Student: How does a small binder grip a site made largely of loops, where exposed backbone and hydroxyl groups need partners, charges of both signs are scattered about, and nonpolar patches are small? The target is an SRR1-like domain-containing protein from leotiomyceta.

Target sequence: MPHAVEVERTTQSKRTSKTKVSSSRDLRQLQNLYNDTRDRYAGSSLAIAITHLLESKANPTVKRIVSLGLGSLKSTDQSRRLKQLTIFLAIAEQIKLRQPKLEIYAQDPSFSKTDEAFLQSLGVNILSTPSATELGDAAQYIDDSTLVYCPFLTLEAYELLFATGAVKFFIGDDFDALRVKWPKRSSGWNEVEALSRRFVQGLRKRIISGGDDFWDVEDKPFPMAMYFSAVQRQQDRQTKAKL

Starting minibinder, 77 residues: MEYLPEEERERRLSRVMMYSREQLEEARAFIERQVAESGSRATLDDIVAAYAAFFGDENARKYRPLLERVWDALRVP

Modelled complex:
Amino acid sequence: MPHAVEVERTTQSKRTSKTKVSSSRDLRQLQNLYNDTRDRYAGSSLAIAITHLLESKANPTVKRIVSLGLGSLKSTDQSRRLKQLTIFLAIAEQIKLRQPKLEIYAQDPSFSKTDEAFLQSLGVNILSTPSATELGDAAQYIDDSTLVYCPFLTLEAYELLFATGAVKFFIGDDFDALRVKWPKRSSGWNEVEALSRRFVQGLRKRIISGGDDFWDVEDKPFPMAMYFSAVQRQQDRQTKAKL
Amino acid sequence: MEYLPEEERERRLSRVMMYSREQLEEARAFIERQVAESGSRATLDDIVAAYAAFFGDENARKYRPLLERVWDALRVP
Repeated sequence: MPHAVEVERTTQSKRTSKTKVSSSRDLRQLQNLYNDTRDRYAGSSLAIAITHLLESKANPTVKRIVSLGLGSLKSTDQSRRLKQLTIFLAIAEQIKLRQPKLEIYAQDPSFSKTDEAFLQSLGVNILSTPSATELGDAAQYIDDSTLVYCPFLTLEAYELLFATGAVKFFIGDDFDALRVKWPKRSSGWNEVEALSRRFVQGLRKRIISGGDDFWDVEDKPFPMAMYFSAVQRQQDRQTKAKL
Repeated sequence: MEYLPEEERERRLSRVMMYSREQLEEARAFIERQVAESGSRATLDDIVAAYAAFFGDENARKYRPLLERVWDALRVP
């Protein structure tokens, strides 16, 4: 009868509410862990270093920040993922002080609905990709006004990204440090050298220092750097004068 | 599951996907742990099912392409 079905629907709604409460507990747990990580970041040597670098007037103007390779927050390395998210969002928040309309994006082929809901609750717009072997929708948002947050990508992922020719301002691996991870004359060493020569050596580089009071040994942190074409505006004026 | 020599595994893991090196290392460690616990007869489906037990079905579907790539890079055919 309809009443029994309605009671069952009410029971189903109750189970849905329990599932929603369970999902709410997952999001609350993520929020609590993110808040703790954010508190640890605040006042750290890493936060001071990054704040100082972002205050430089030599930096390009930023209308968008795009994170690539952040990964799922439901992983065996959740703490490390939350630290990456914290750094990304701290950068975004500081840029917003001067660019209140800053657009914040993230793309990763591993994002679940829980990841998306959490990131969206923090003001992050989620970009889609059809496969892990493509740059996806992020390609549309990377231009001269974009800061790309992309540390720790694979070398081939960096090549795919940089080959667009659109990346003018990014935070990524310190490529000098990355090259020496491999023995000289190895394929890895040669690939980093080639990538760096083709895409990175022409850029201004700012080493991101500190972080001993933020990273744990288990995180296996790797050096990062900020790169940008500060000469882009000067080169554009110089090029136009010569034309 | 019989592993390739370490140098060959590193070479195959270098193939590109728009994942981070940290995600590759996580997937490798997860696979290696599951193989150690399950013995040499572990299959990719066993690995994906174990991942789903830890992190849920949706996360396992999203991560499966990475797990497959790493699985193929680590093992002898």

Tutor: Polar groups that give up water need well-placed replacements, so geometry matters as much as chemistry. Every structure and shift in binding here is predicted, not measured. Each step is made on, and compared with, the best design so far, called the reference. Changes are always in the binder.

Student: First come R21S and N59Y. R21, in helix 2, touches target F152, L153 and T154 and forms a salt bridge with D173. N59, in helix 4, hydrogen-bonds to target S72, K74 and S112. How does binding shift, if at all?

Tutor: It is predicted to shift far downward. No reliable pose emerges. Serine cannot match arginine's reach, and tyrosine may crowd a polar spot, but either could be responsible.

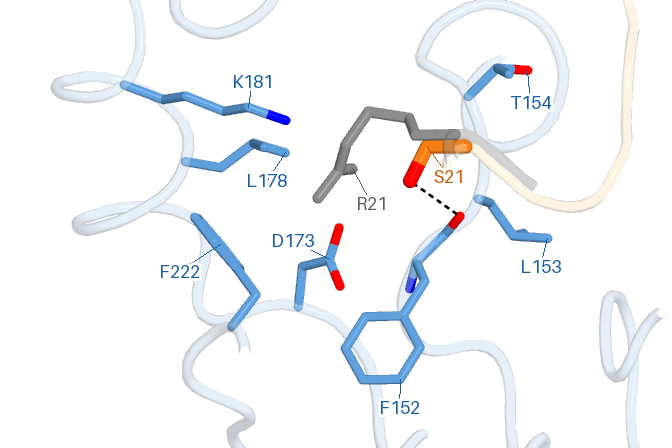
R21S, with the old side chain gray, the new one orange, and target residues including F152, T154 and D173 blue. Each close-up shows one of several predicted models, with close polar atoms joined by dashes; a bond that most other predictions lack is treated as absent in the text.

Student: Next are Q23H and F55S. Q23, in helix 2, rests on target G71 and hydrogen-bonds to D108 and S110. F55, in helix 3, lies against target S75 and T76. Is this a weaker binder?

Tutor: Yes, weaker in the prediction, with its placement uncertain. Histidine may miss the amide's partners, while serine offers less packing surface.

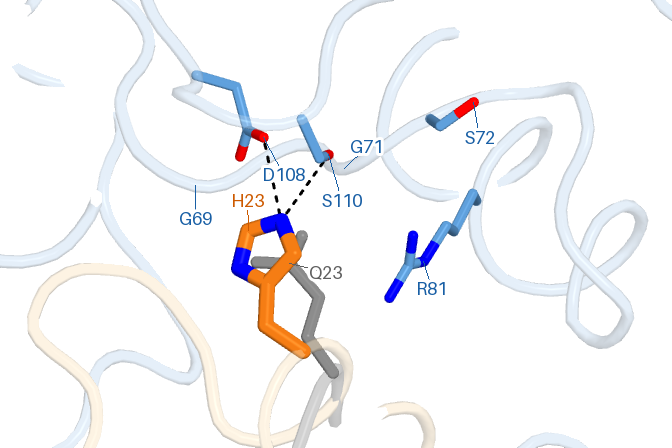
Q23H near target G71, D108 and S110.

Student: In the binder's loop, M18 shares a backbone hydrogen bond with target A132 and nestles against L135, A157 and L160, while S20 grazes target G69 and F152 through T154. Is M18I with S20K an improvement on the reference?

Tutor: No, a predicted step backward, with no trustworthy structure. Branched isoleucine may fit the nonpolar patch poorly, or lysine may lack room.

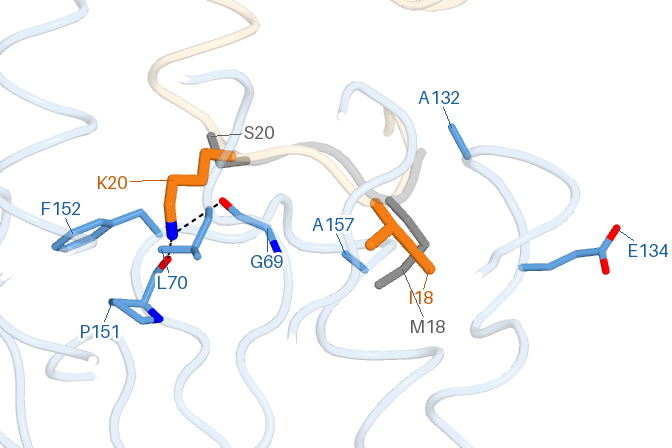
M18I and S20K with target G69, A132, F152 and A157.

Student: Q23F replaces the amide bonded to target D108 and S110, and E58D shortens a helix 4 residue touching target S112 and K113. Do they make the binder less effective?

Tutor: Yes, far less effective, as modelled. The pose is unresolved. Phenylalanine cannot supply glutamine's hydrogen bonds, a plausible cost, though E58D may contribute.

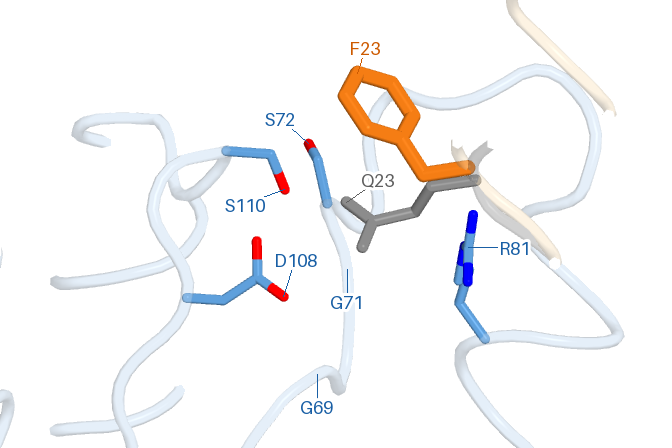
Q23F beside target G71, D108 and S110.

Student: Loop residue V16 only brushes target T154 and E156. Which way does V16I move binding?

Tutor: Predicted binding hardly moves, so the reference stays. I16 just skims target E156, and the extra carbon seems to find little to hold.

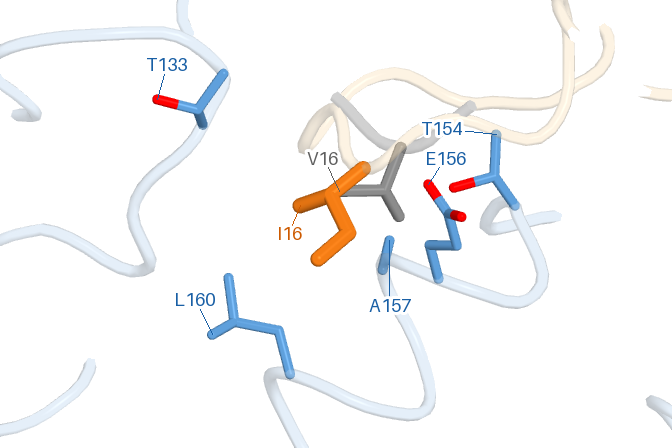
V16I near target T154 and E156.

Student: R21L removes the charge facing target D173, and L24Q replaces a helix 2 leucine lying on target T154. Does the pair weaken binding?

Tutor: Yes, it is expected to, and no dependable pose remains. Losing either the salt bridge or the nonpolar packing could account for that.

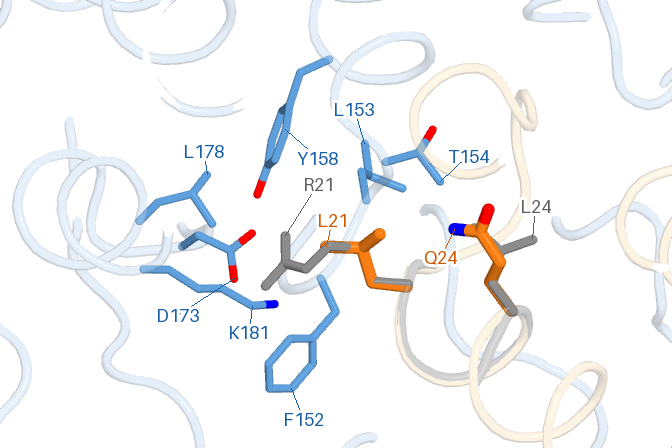
R21L and L24Q with target F152, T154 and D173.

Student: M18A trims the methionine on the target's nonpolar patch, and Y19L replaces a loop ring resting against target P109 and A132. Is that an improvement?

Tutor: No, the computed result is worse. The new contacts are uncertain, but both side chains shrink and may leave gaps.

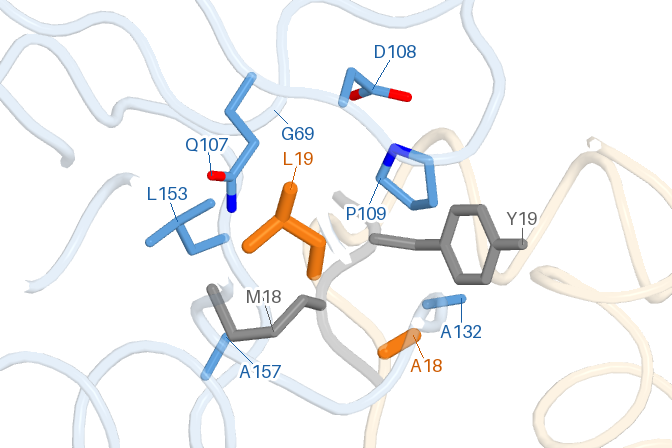
M18A and Y19L with target P109, A132 and A157.

Student: Now S20K, at that lightly touching loop position, comes with E22N. E22, in helix 2, lies against target F152 and pairs with R80. How does binding respond?

Tutor: It falls sharply in the prediction, without a settled pose. Asparagine gives up the negative charge, and lysine adds bulk and positive charge nearby; either might hurt.

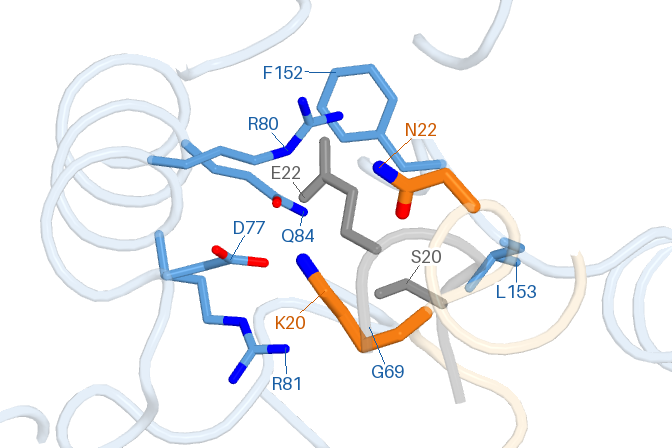
S20K and E22N with target G69, R80 and F152.

Student: S14, in helix 1, scarcely reaches target E156, and loop residue M17 leans on target T133. Do S14R and M17P make a weaker binder?

Tutor: Not weaker; predicted to be far stronger, in fact, and both enter the reference. R14 forms a salt bridge with target E191, hydrogen-bonds to S187 and touches G188. P17 meets target A132 and T133. Binder M18 trades some packing for a backbone bond to target T154, while binder Y19 gains target G69 and Q107. Arginine probably extends the interface and proline may stiffen the loop, but their shares are not separated.

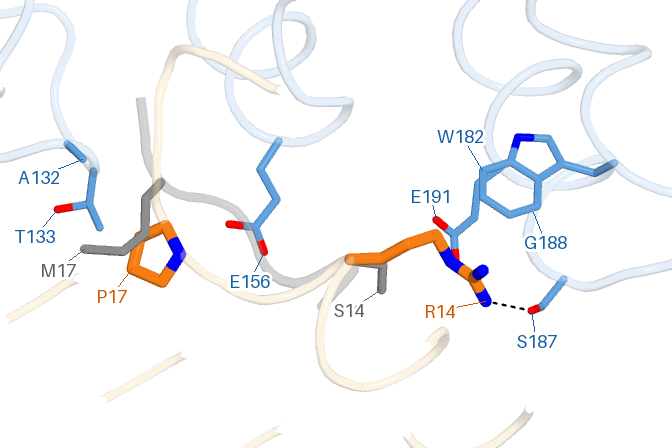
S14R and M17P with target A132, T133, S187 and E191.

Student: R14H then replaces the arginine reaching target S187, G188 and E191. Does it improve on the new reference?

Tutor: No, it is a modelled setback. H14 touches target W182 but loses those partners. This single change suggests that arginine's length and charge matter here.

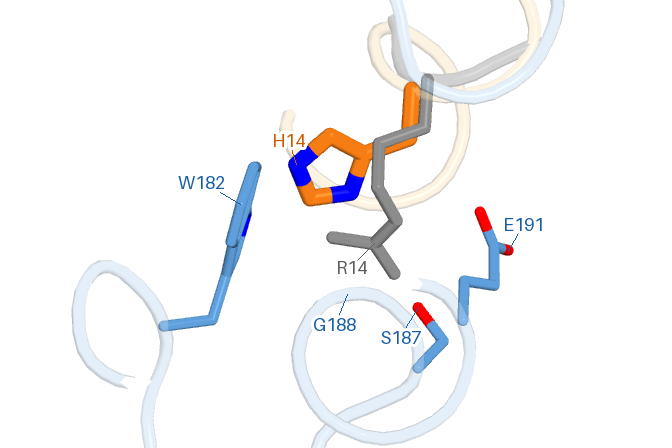
R14H among target W182, S187, G188 and E191.

Student: V16I returns on this reference, where valine only grazes target E156. Is the binder less effective?

Tutor: No, more effective by prediction, and I16 is carried forward. Its backbone bonds to target T154. Binder M18 gives up that bond and settles against target A132, E134 and L135, while binder Y19 loses its recent gains. Since the same change is neutral earlier, its value probably depends on the altered neighbors.

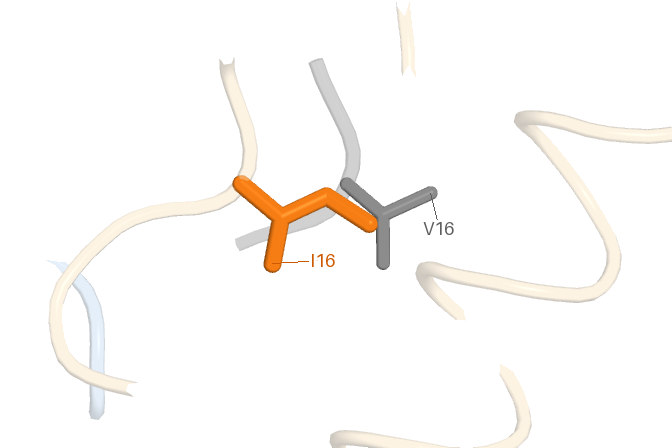
V16I, with no target residue close enough to be drawn.

Student: With I16 holding target T154 through its backbone, how does I16N shift binding?

Tutor: Downward, as computed. N16 keeps that bond, so its direct contact does not explain the loss. Isoleucine may support the loop's shape better.

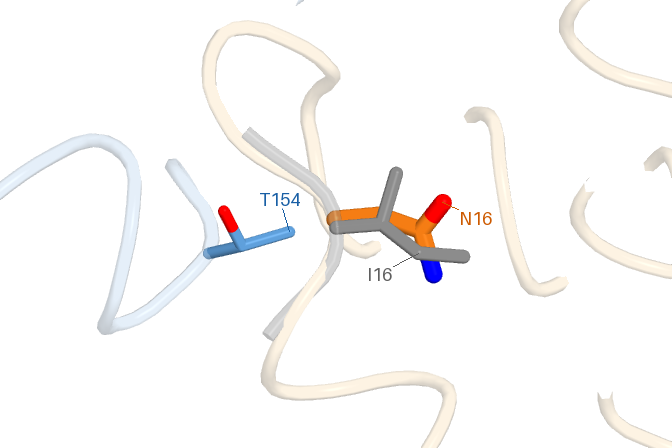
I16N beside target T154.

Student: M18 now touches target A132, E134, L135, A157 and L160, and Q23 still bonds to target D108 and S110. Is binding weaker with M18G and Q23T?

Tutor: Yes, much weaker in the prediction, with no convincing pose. Glycine would vacate the patch and loosen the loop, and threonine may be too short for glutamine's partners.

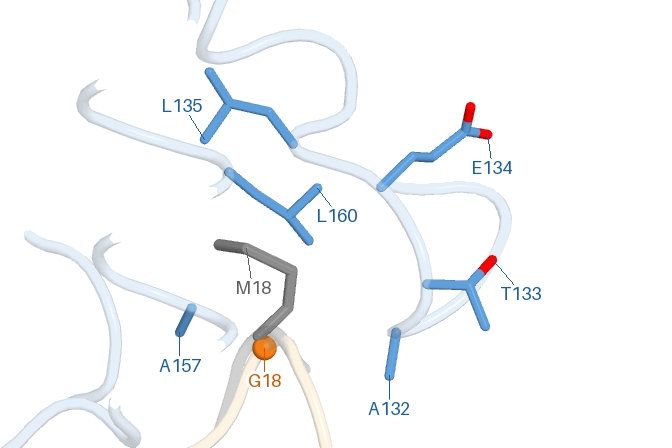
M18G, with the variant laid onto the earlier design's pose, near target A132, L135, A157 and L160.

Student: Loop residue S40 has no lasting target contact, and Y63, in helix 4, just brushes target S110. Are S40G and Y63Q an improvement?

Tutor: Yes, a predicted improvement, and both are kept. Q63 hydrogen-bonds to the side chain and backbone of target S110, although binder E26 loses its hold on target S75 and T76. The flexible amide may suit this polar loop better than a ring. G40 still lacks a steady contact, but could help indirectly.

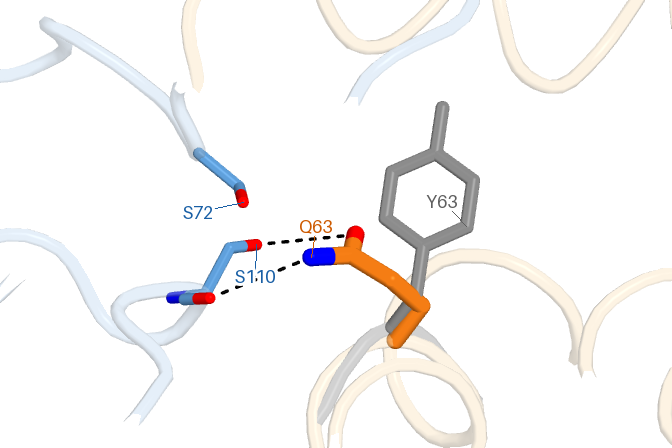
Y63Q near target S72 and S110.

Student: Q63N shortens that amide bonded to target S110. Does it make the binder less effective?

Tutor: No, about equally effective in the model, and Q63 stays. N63 keeps the bond to the serine's side chain but loses the one to its backbone, which therefore seems dispensable.

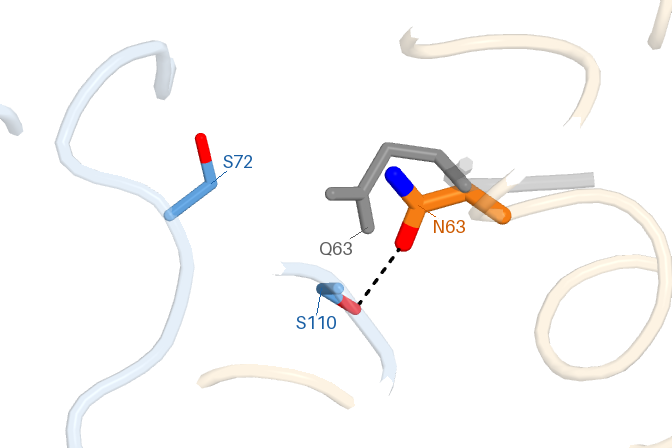
Q63N near target S72 and S110.

Student: R21Y replaces the arginine spanning target F152, L153, T154 and D173, alongside E58D at the contact with target S112 and K113. Where does binding go?

Tutor: Steeply downward, by prediction. Y21 retains only the backbone bond with target F152, while D58 keeps target K113 but loses S112. The lost salt bridge and packing at position 21 are a likely cause, though neither change is isolated.

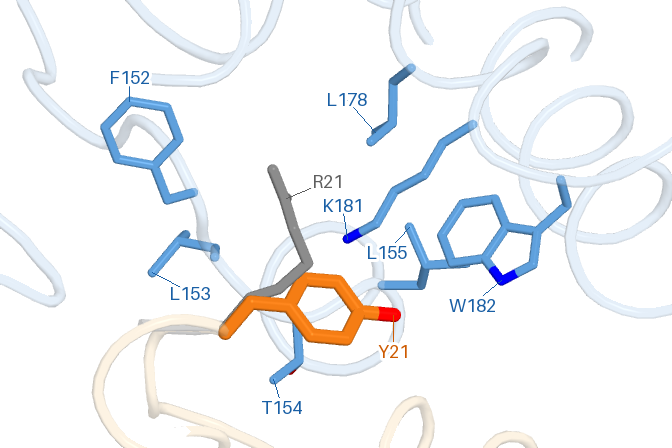
R21Y with target F152, L153, T154 and K181.

Student: P17 lies against target T133 and E156, and M18 covers the patch around target L135 and L160. Do P17G and M18A weaken the binder?

Tutor: Yes, predicted binding is far weaker. Both new residues merely skim the target. Binder Y19 gains contacts, but binder R14 loses target L155 and E156. A floppier loop with less nonpolar surface may disturb its neighbors too.

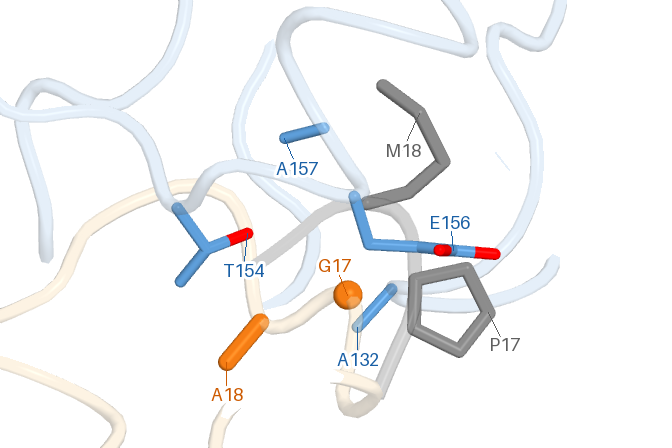
P17G and M18A, with the old binder laid onto the new pose, near target A132, T154, E156 and A157.

Student: N59 hydrogen-bonds to target S112 in the reference. Is N59S an improvement?

Tutor: No, roughly equal as computed, so N59 stays. S59 hardly reaches target S112, suggesting that this bond adds little.

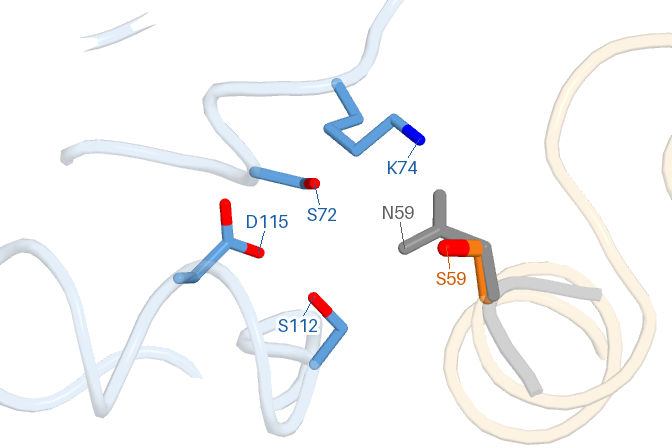
N59S near target S72, K74 and S112.

Student: Which design is best overall?

Tutor: The one carrying S14R, V16I, M17P, S40G and Y63Q, with a confidently modelled interface and far better predicted binding than the start.

Its sequence: MEYLPEEERERRLRRIPMYSREQLEEARAFIERQVAESGGRATLDDIVAAYAAFFGDENARKQRPLLERVWDALRVP

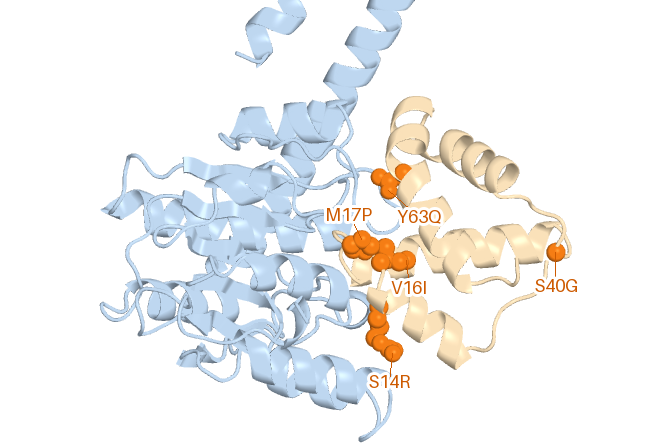
The whole final complex, with the target pale blue, the binder pale orange, and side chains that differ from the start as orange spheres.

Student: So what does this target want from a binder?

Tutor: The predictions favor a long, positive side chain at binder position 14, reaching target E191, followed by a loop with isoleucine at 16, proline at 17 and methionine at 18 covering the nonpolar patch. In helix 2 they favor keeping R21 opposite target D173, E22 opposite target R80, and the Q23 amide by target D108 and S110. Either amide serves at 63, facing target S110, and 59 accepts asparagine or serine.

They disfavor histidine at 14 and asparagine at 16, each seen alone. They also disfavor variants that shrink the loop's packing residues, remove the charges at 21 or 22, or replace Q23, although that evidence comes from paired changes and is less certain for any one position.